The starting design was an 87-residue minibinder that sat with its second and third helices against a largely nonpolar patch of thioredoxin.

Target sequence: MSIVKVFDSNFDSEVIKSNKIVLVDFGAPWCGPCRMIAPIIGEIAEEYKHVIKVVKVNTDSNADVAAEYNIRSIPTLMIFKKGVQVDSVVGAVPRSTLLNTLSKYI

Starting binder: GKLEEIKKVLKKELDEILKEKGLKPSSDKVYNDIAEWFNYFMEKGYPEEKAKEDLGWAIPSLIGIELSKEEIDKIYNALLKIYKKLQ

Modelled complex:
């Protein structure tokens, strides 16, 4: 399994304290655009599994993390490097846009 | 290329819709992203109703503005027309 579910309780250990670059997918099951990008996120998770950790945060059930990072719309994809948010992408962006953003950090 | 021609038609249609709503054009990056999504739906062989549904999710999420089914259908039909012409 390439994508890790993350919650308010373990965001620090799974994302902030990770030694890998972490791609955080903030979304929700009811979100059409979130479902659209899910296959692309899955492909990236498998293809880059040795250099990137991909996690998913359900903003409905993890309000504290969503509030901390000021998630105003979903999907929002955030890139963390050494525990620091280094970039984000808002909206249902296609594969090329996501890869272009990721390439800056890997 | 094909994506550039799709993008030109998309920009024309979407700018017209935004103008009717009293809104300024979106960014070039947003037009690129929408054109790429449309090309992706066509390459994957999406049934028309699924492609329209997904376009109706993608465009509002990228421009931050809700569009009606009629507006999405208008954009889709224009893009399909140019896509078929370029085959």
């Amino acid at each position: 399994m390439s994508i890790v579910k993350v919650f308010d309780s373990n965001f620090d250990s799974e994302v902030i304290k990770s030694n890998k670059i972490v791609l955080v997918d903030f979304g929700a099951p009811w979100c059409g655009p979130c479902r659209m990008i899910a296959p692309i996120i899955g492909e990236i998770a498998e293809e880059y599994k040795h250099v990137i950790k991909v996690v998913k945060v359900n903003t409905d059930s993890n309000a504290d993390v969503a509030a901390e990072y000021n998630i105003r719309s979903i999907p929002t994809l955030m890139i963390f490097k050494k525990g620091v948010q280094v970039d984000s992408v808002v909206g249902a962006v296609p594969r090329s846009t996501l890869l272009n953003t990721l390439s800056k950090y890997i | 290329g094909k994506l550039e021609e799709i993008k030109k038609v998309l920009k024309k249609e979407l700018d017209e819709i935004l103008k009717e709503k009293g809104l300024k054009p979106s960014s070039d990056k947003v037009y690129n992203d929408i054109a790429e999504w449309f090309n992706y739906f066509m390459e994957k062989g999406y049934p028309e109703e699924k492609a329209k549904e997904d376009l109706g999710w993608a465009i509002p999420s990228l421009i931050g503005i809700e569009l009606s089914k009629e507006e999405i259908d208008k954009i889709y039909n224009a893009l399909l027309k140019i896509y078929k012409k370029l085959q």

All structures and outcomes here came from computational prediction, so real binding may differ. On binder helix 2, Trp37 lay among the target's Met36, Ile37, Ile40, Ala92, Val93 and Pro94, while helix 3 reached across the target's Pro33 and Met36. This design served as the first lead.

The first mutant combined D33H and L62V. Binder Asp33 had touched target Pro94 and hydrogen-bonded to Thr97, while binder Leu62 had rested on target Gly91 and Val93. With these edits, the predicted grip was far looser than the current lead's. No reliable pose emerged, so either edit could have been responsible.

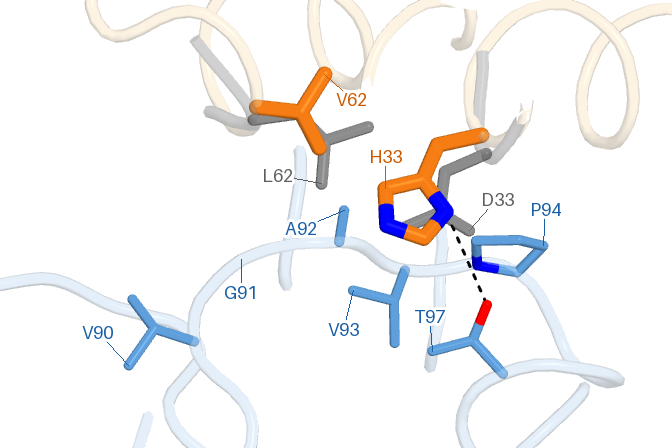
D33H and L62V, with old side chains in gray, new ones in orange and target residues, including Gly91, Val93, Pro94 and Thr97, in blue. These views use one predicted model apiece and draw its polar contacts as dashes; a bond that most other predictions lack is treated as absent in the text.

I59L and L67I changed a helix 3 residue and a loop residue, neither in steady contact with the target. What they did, basically, was leave predicted binding as it was. The replacements also stayed off the target, and such similar side chains probably preserved the fold.

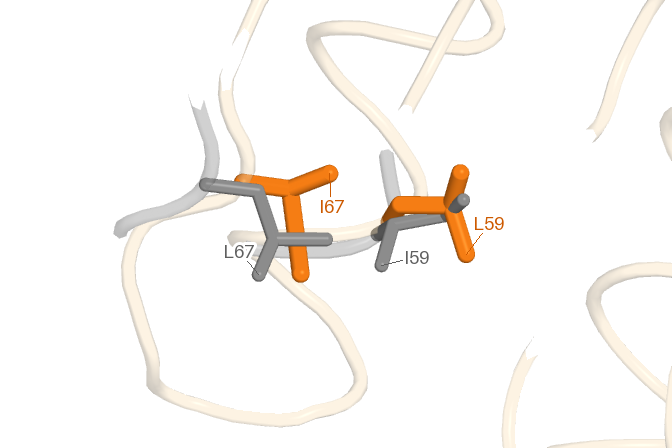
I59L and L67I, with no target residue near enough to draw.

Next came F41R and S61M. Binder Phe41 had leaned on target Met36, and binder Ser61 had touched target Pro33 and hydrogen-bonded to the Ala92 backbone. This mutant showed a large loss in computed affinity. Its placement was uncertain, but a charge beside methionine and the loss of serine's hydroxyl were both plausible costs.

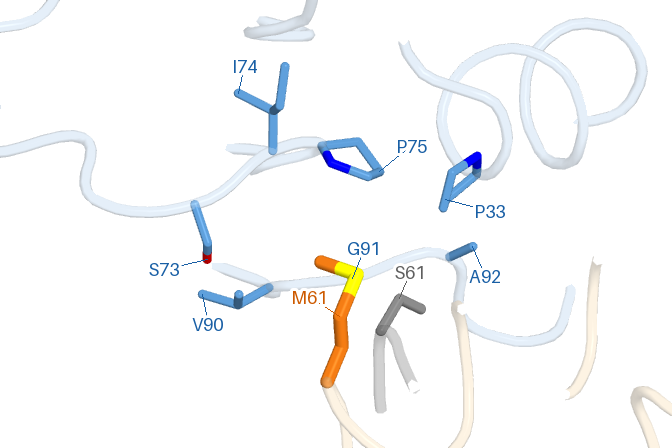
S61M near target Pro33, Pro75, Gly91 and Ala92.

I17L and G56Q altered positions in helices 1 and 3 that had no lasting target contact. Once they were made, the binder was predicted to hold more loosely than the current lead. Neither new residue engaged the target, so the contacts did not explain the drop.

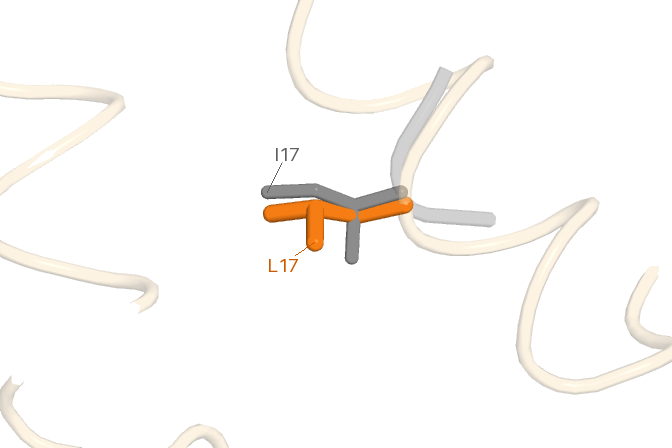
I17L, with no target residue within drawing range.

D33Y replaced the aspartate bonded to target Thr97, and N39E changed a residue without a steady partner. Together they sharply reduced predicted binding. The binder could not be placed with confidence; perhaps tyrosine was too bulky to reproduce that short polar link, though the added glutamate may also have mattered.

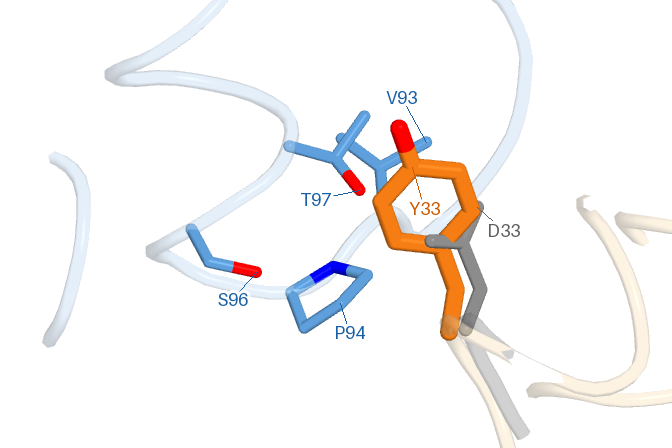
D33Y, overlaid on the earlier design's pose, near target Pro94, Ser96 and Thr97.

E36L was paired with D54Y. Binder Glu36 had touched target Pro94 and hydrogen-bonded to Ser96, including its backbone, while binder Asp54 had lain against target Met36. The computed result was a gain in affinity, and this became the current lead. Binder Leu36 kept only the proline contact, Tyr54 met the same methionine, and Asp33 now also nestled against target Thr97. An aromatic ring plausibly suited methionine better than a carboxylate did, although the edits were not separated here.

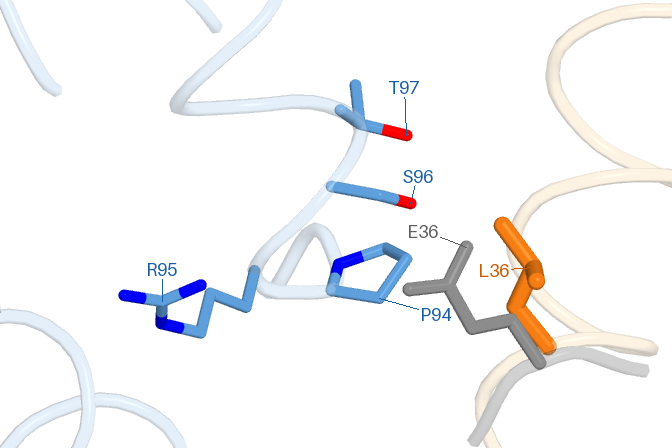
E36L beside target Pro94, Arg95, Ser96 and Thr97.

L36H then changed only the leucine resting on target Pro94. With histidine there, the modelled grip was looser than the current lead's. The ring still touched the proline, but probably offered a poorer nonpolar surface, with no hydrogen bond to compensate.

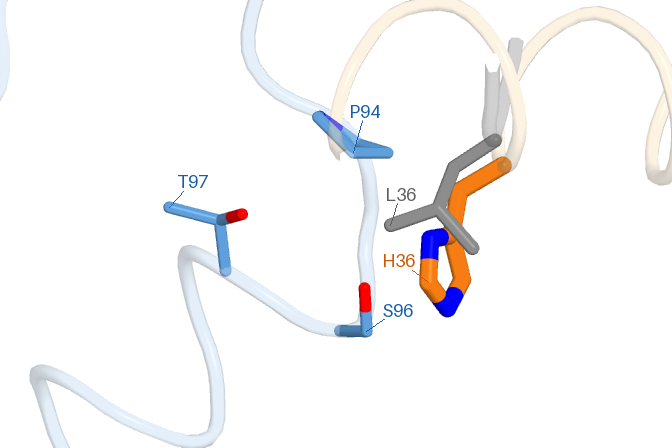
L36H beside target Pro94, Ser96 and Thr97.

D33N and L36E edited two binder residues touching target Pro94, the aspartate also being bonded to target Thr97. Their effect was to cut predicted binding severely. There was no dependable pose to inspect. Asparagine kept aspartate's size but removed its charge, a possible cause that this pair alone could not establish.

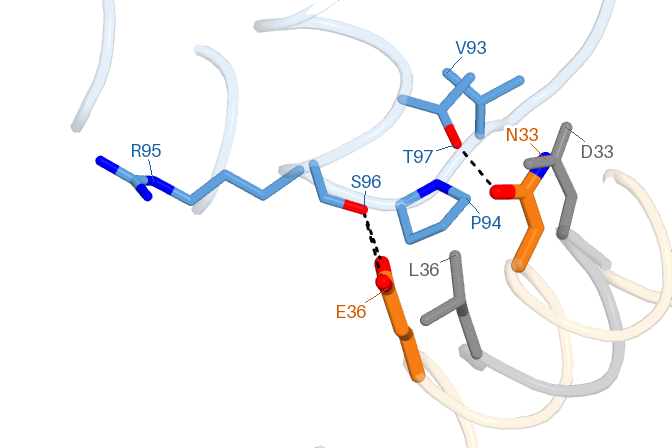
D33N and L36E near target Pro94, Ser96 and Thr97.

In W57Y with S61F, the outgoing tryptophan had covered target Gly32, Pro33 and Met36, and the serine had bonded to the target's Ala92 backbone. The prediction was a large loss in affinity. No convincing complex formed in the model. A phenyl ring may have crowded the serine's site, though the smaller ring at 57 could not yet be cleared.

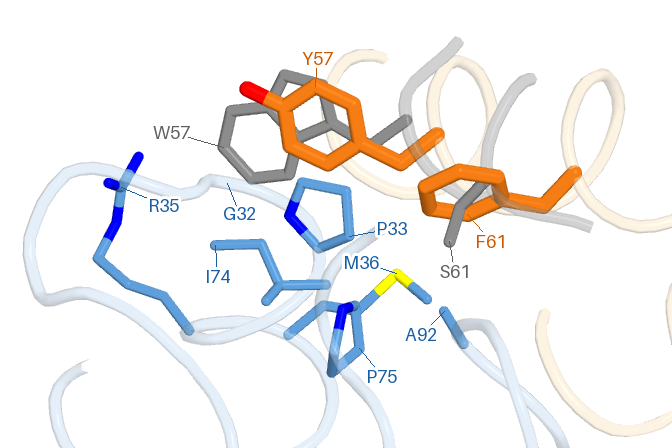
W57Y and S61F near target Gly32, Pro33, Met36 and Ala92.

Another mutant paired W57Y, at that same tryptophan, with P60I, where proline had made no steady target contact. With both in place, the binder was expected to grip far more tightly, and it became the current lead. Binder Tyr57 retained the tryptophan's contacts and added a hydrogen bond to target Arg35. Binder Ile60 just grazed target Pro33, and binder Ala58 came off target Met36. The new bond may have helped, as may removing a proline from a helix, where it cannot donate a backbone hydrogen bond.

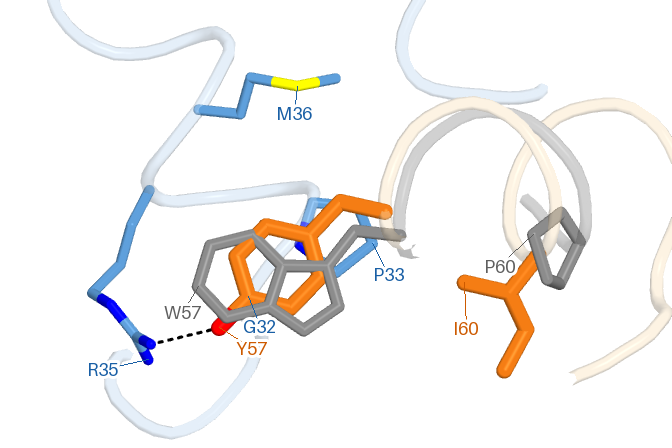
W57Y and P60I near target Gly32, Pro33, Arg35 and Met36.

S61W on its own replaced the serine beside target Pro33 and Ala92. Basically, it reduced predicted binding by a wide margin. The pose was unresolved, but the indole was probably too large to sit so near the target's backbone.

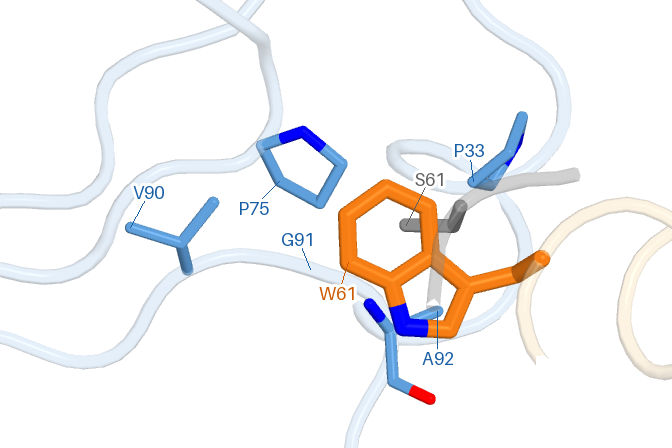
S61W among target Pro33, Pro75, Gly91 and Ala92.

Y57F and S61N changed the binder residues hydrogen-bonded to target Arg35 and Ala92, respectively. This mutant came out with lower computed affinity. Binder Phe57 kept the ring contacts but lost the arginine bond, while binder Asn61 bonded to the backbones of target Ile74 and Ala92. Binder Tyr40 also bonded to target Glu43, and binder Ala58 returned to target Met36. Those additions apparently did not offset the missing hydroxyl, the larger residue at 61, or both.

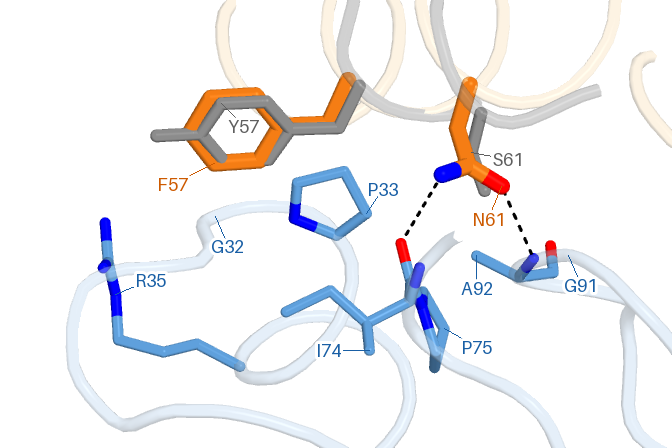
Y57F and S61N near target Pro33, Arg35, Ile74 and Ala92.

L36E and Y57H replaced the leucine on target Pro94 and the tyrosine spanning target Gly32, Pro33, Arg35 and Met36. The resulting binder was predicted to hold far more loosely than the current lead. Binder Glu36 bonded to target Ser96, but binder His57 reached only the glycine and proline, suggesting that the smaller ring left too much uncovered.

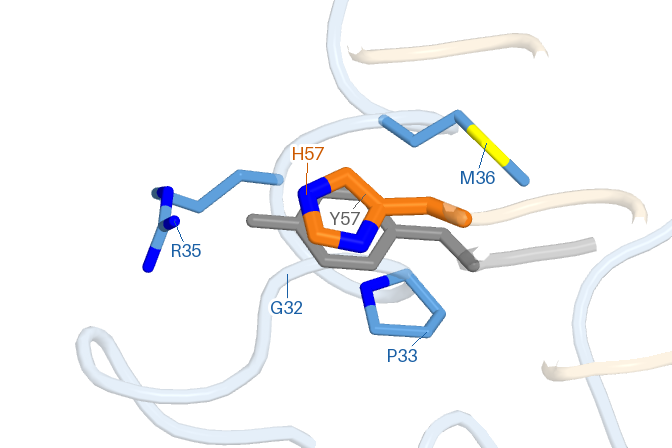
Y57H beside target Gly32, Pro33, Arg35 and Met36.

W37K came with Y54R. Binder Trp37 had filled the nonpolar patch and bonded to the target's Ala92 backbone, and binder Tyr54 had touched target Met36. What the pair did was greatly weaken predicted binding. No trustworthy pose remained, probably because flexible, charged side chains were poor substitutes for rings on this greasy surface.

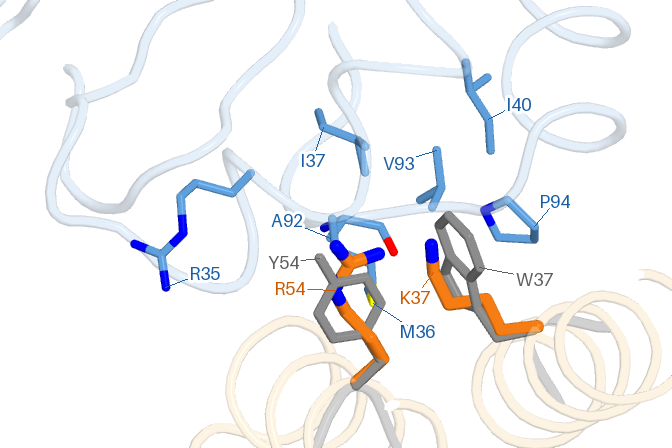
W37K and Y54R, overlaid on the earlier design's pose, near target Met36, Ile37, Ile40 and Ala92.

L36E was then made alone, at the leucine touching target Pro94. It gave a gain in computed affinity and became the current lead. The restored glutamate lay against target Pro94 and Ser96, bonding to the serine's side chain and backbone. Binder Ala58 regained target Met36, while binder Asp33 kept only its hydrogen bond with target Thr97. A carboxylate likely suited the exposed backbone near the start of that target helix. In hindsight, this pointed to D54Y in the earlier gain, and to D33N and Y57H in the paired losses, though the backgrounds differed.

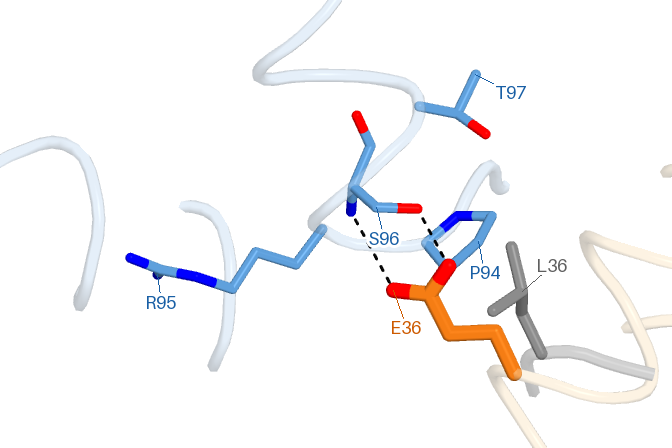
L36E beside target Pro94, Arg95, Ser96 and Thr97.

S61I swapped out the serine bonded to the target's Ala92 backbone. Once it was made, the expected grip was far looser than the current lead's. Isoleucine touched target Pro33, Gly91 and Ala92 but lacked the hydrogen bond. Binder Tyr57, Ala58 and Leu62 lost their links to target Arg35, Met36 and Val93, respectively, while binder Tyr40 gained a bond to target Glu43, suggesting that the extra bulk shifted the interface.

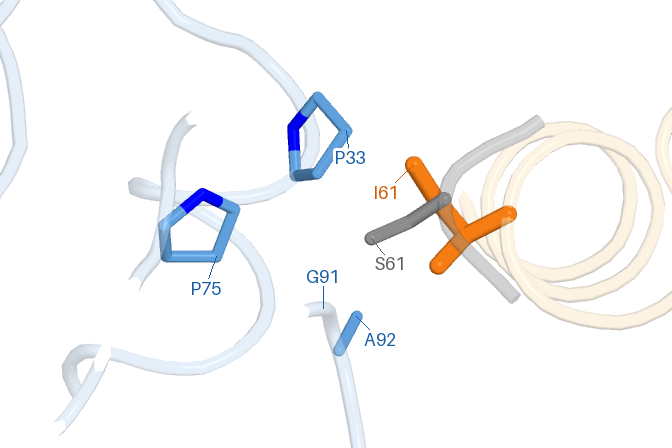
S61I among target Pro33, Pro75, Gly91 and Ala92.

D33N and Y54L changed the aspartate bonded to target Thr97 and the tyrosine on target Met36. They lowered predicted binding steeply. Both replacements kept those partners, but binder Tyr40 left target Ile40, binder Lys44 lost a salt bridge to target Glu43, and binder Tyr57 released target Arg35. Losing the charge or the ring may have changed how the whole binder sat.

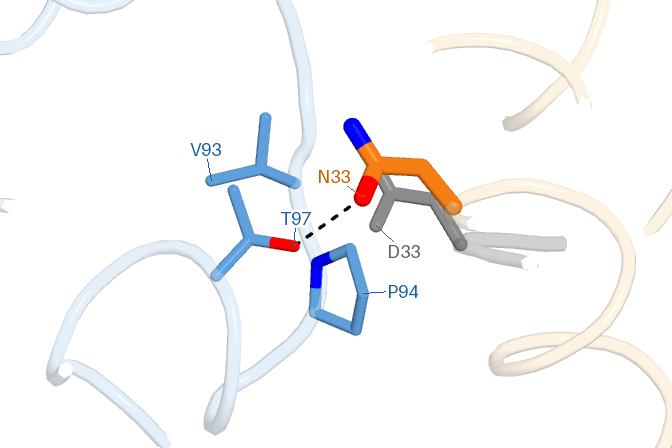
D33N beside target Val93, Pro94 and Thr97.

F41K replaced the phenylalanine lying on target Met36. The modelled outcome was a large loss in affinity. Lysine only brushed the methionine, the salt bridge to target Glu43 disappeared, and binder Ala58 and Leu62 parted from target Met36 and Val93, respectively. The ring had probably supported the surrounding interface as well as its own contact.

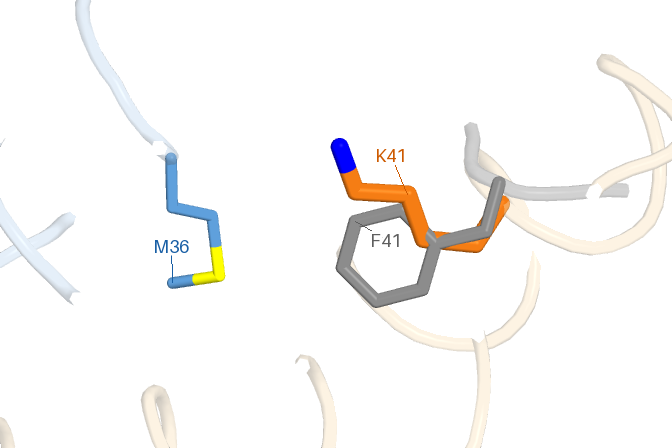
F41K beside target Met36.

K44H and Y57Q edited the lysine paired with target Glu43 and the tyrosine that covered target Pro33 and bonded to Arg35. With these changes, the binder was predicted to grip much more loosely than the current lead. Its position was uncertain, but giving up both a salt bridge and an aromatic surface was a plausible cause.

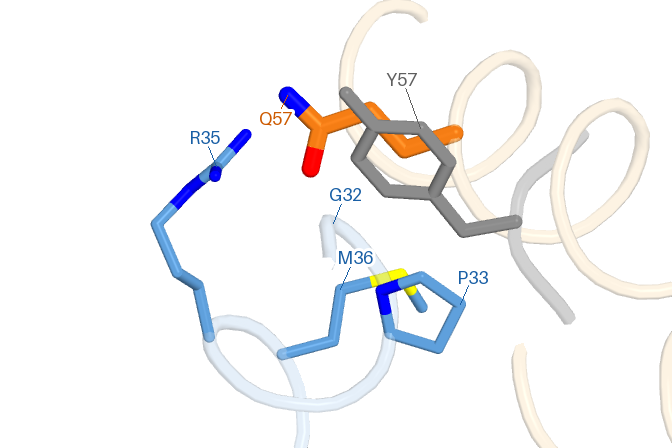
Y57Q beside target Gly32, Pro33, Arg35 and Met36.

The best design overall was the lead obtained with L36E alone, which differed from the start by D54Y, W57Y and P60I. It had a confidently modelled interface and was predicted to bind far better than the starting design.

Final binder: GKLEEIKKVLKKELDEILKEKGLKPSSDKVYNDIAEWFNYFMEKGYPEEKAKEYLGYAIISLIGIELSKEEIDKIYNALLKIYKKLQ

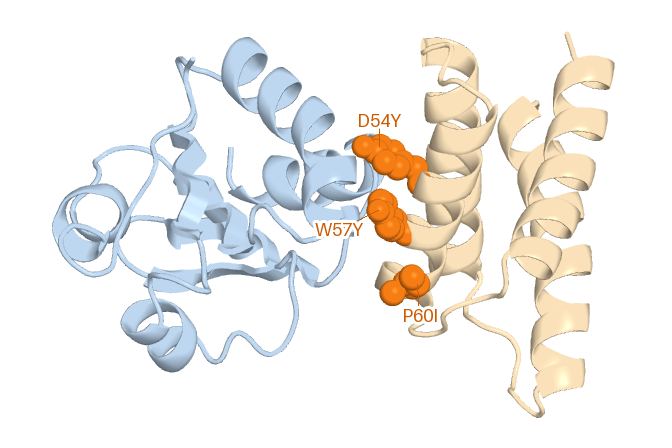
The final complex, with the target in pale blue, the binder in pale orange and side chains that differ from the start as orange spheres.

For this target, the predictions favored an aromatic core: binder Trp37 in the nonpolar patch, with binder Phe41, Tyr54 and Tyr57 around target Met36, and the hydroxyl at 57 reaching target Arg35. Binder Leu62 covered the target's Gly91 to Val93 loop, and isoleucine was preferred to proline at 60, at least alongside W57Y. Position 61 did best with a small serine bonded to the target's Ala92 backbone.

Around that core, they favored binder Asp33 against target Thr97, binder Glu36 against target Ser96, and binder Lys44 against target Glu43. They argued against bulk at 61, positive charges in place of the core rings, histidine or glutamine at 57, and replacing the aspartate at 33, though several of those warnings rested only on paired edits.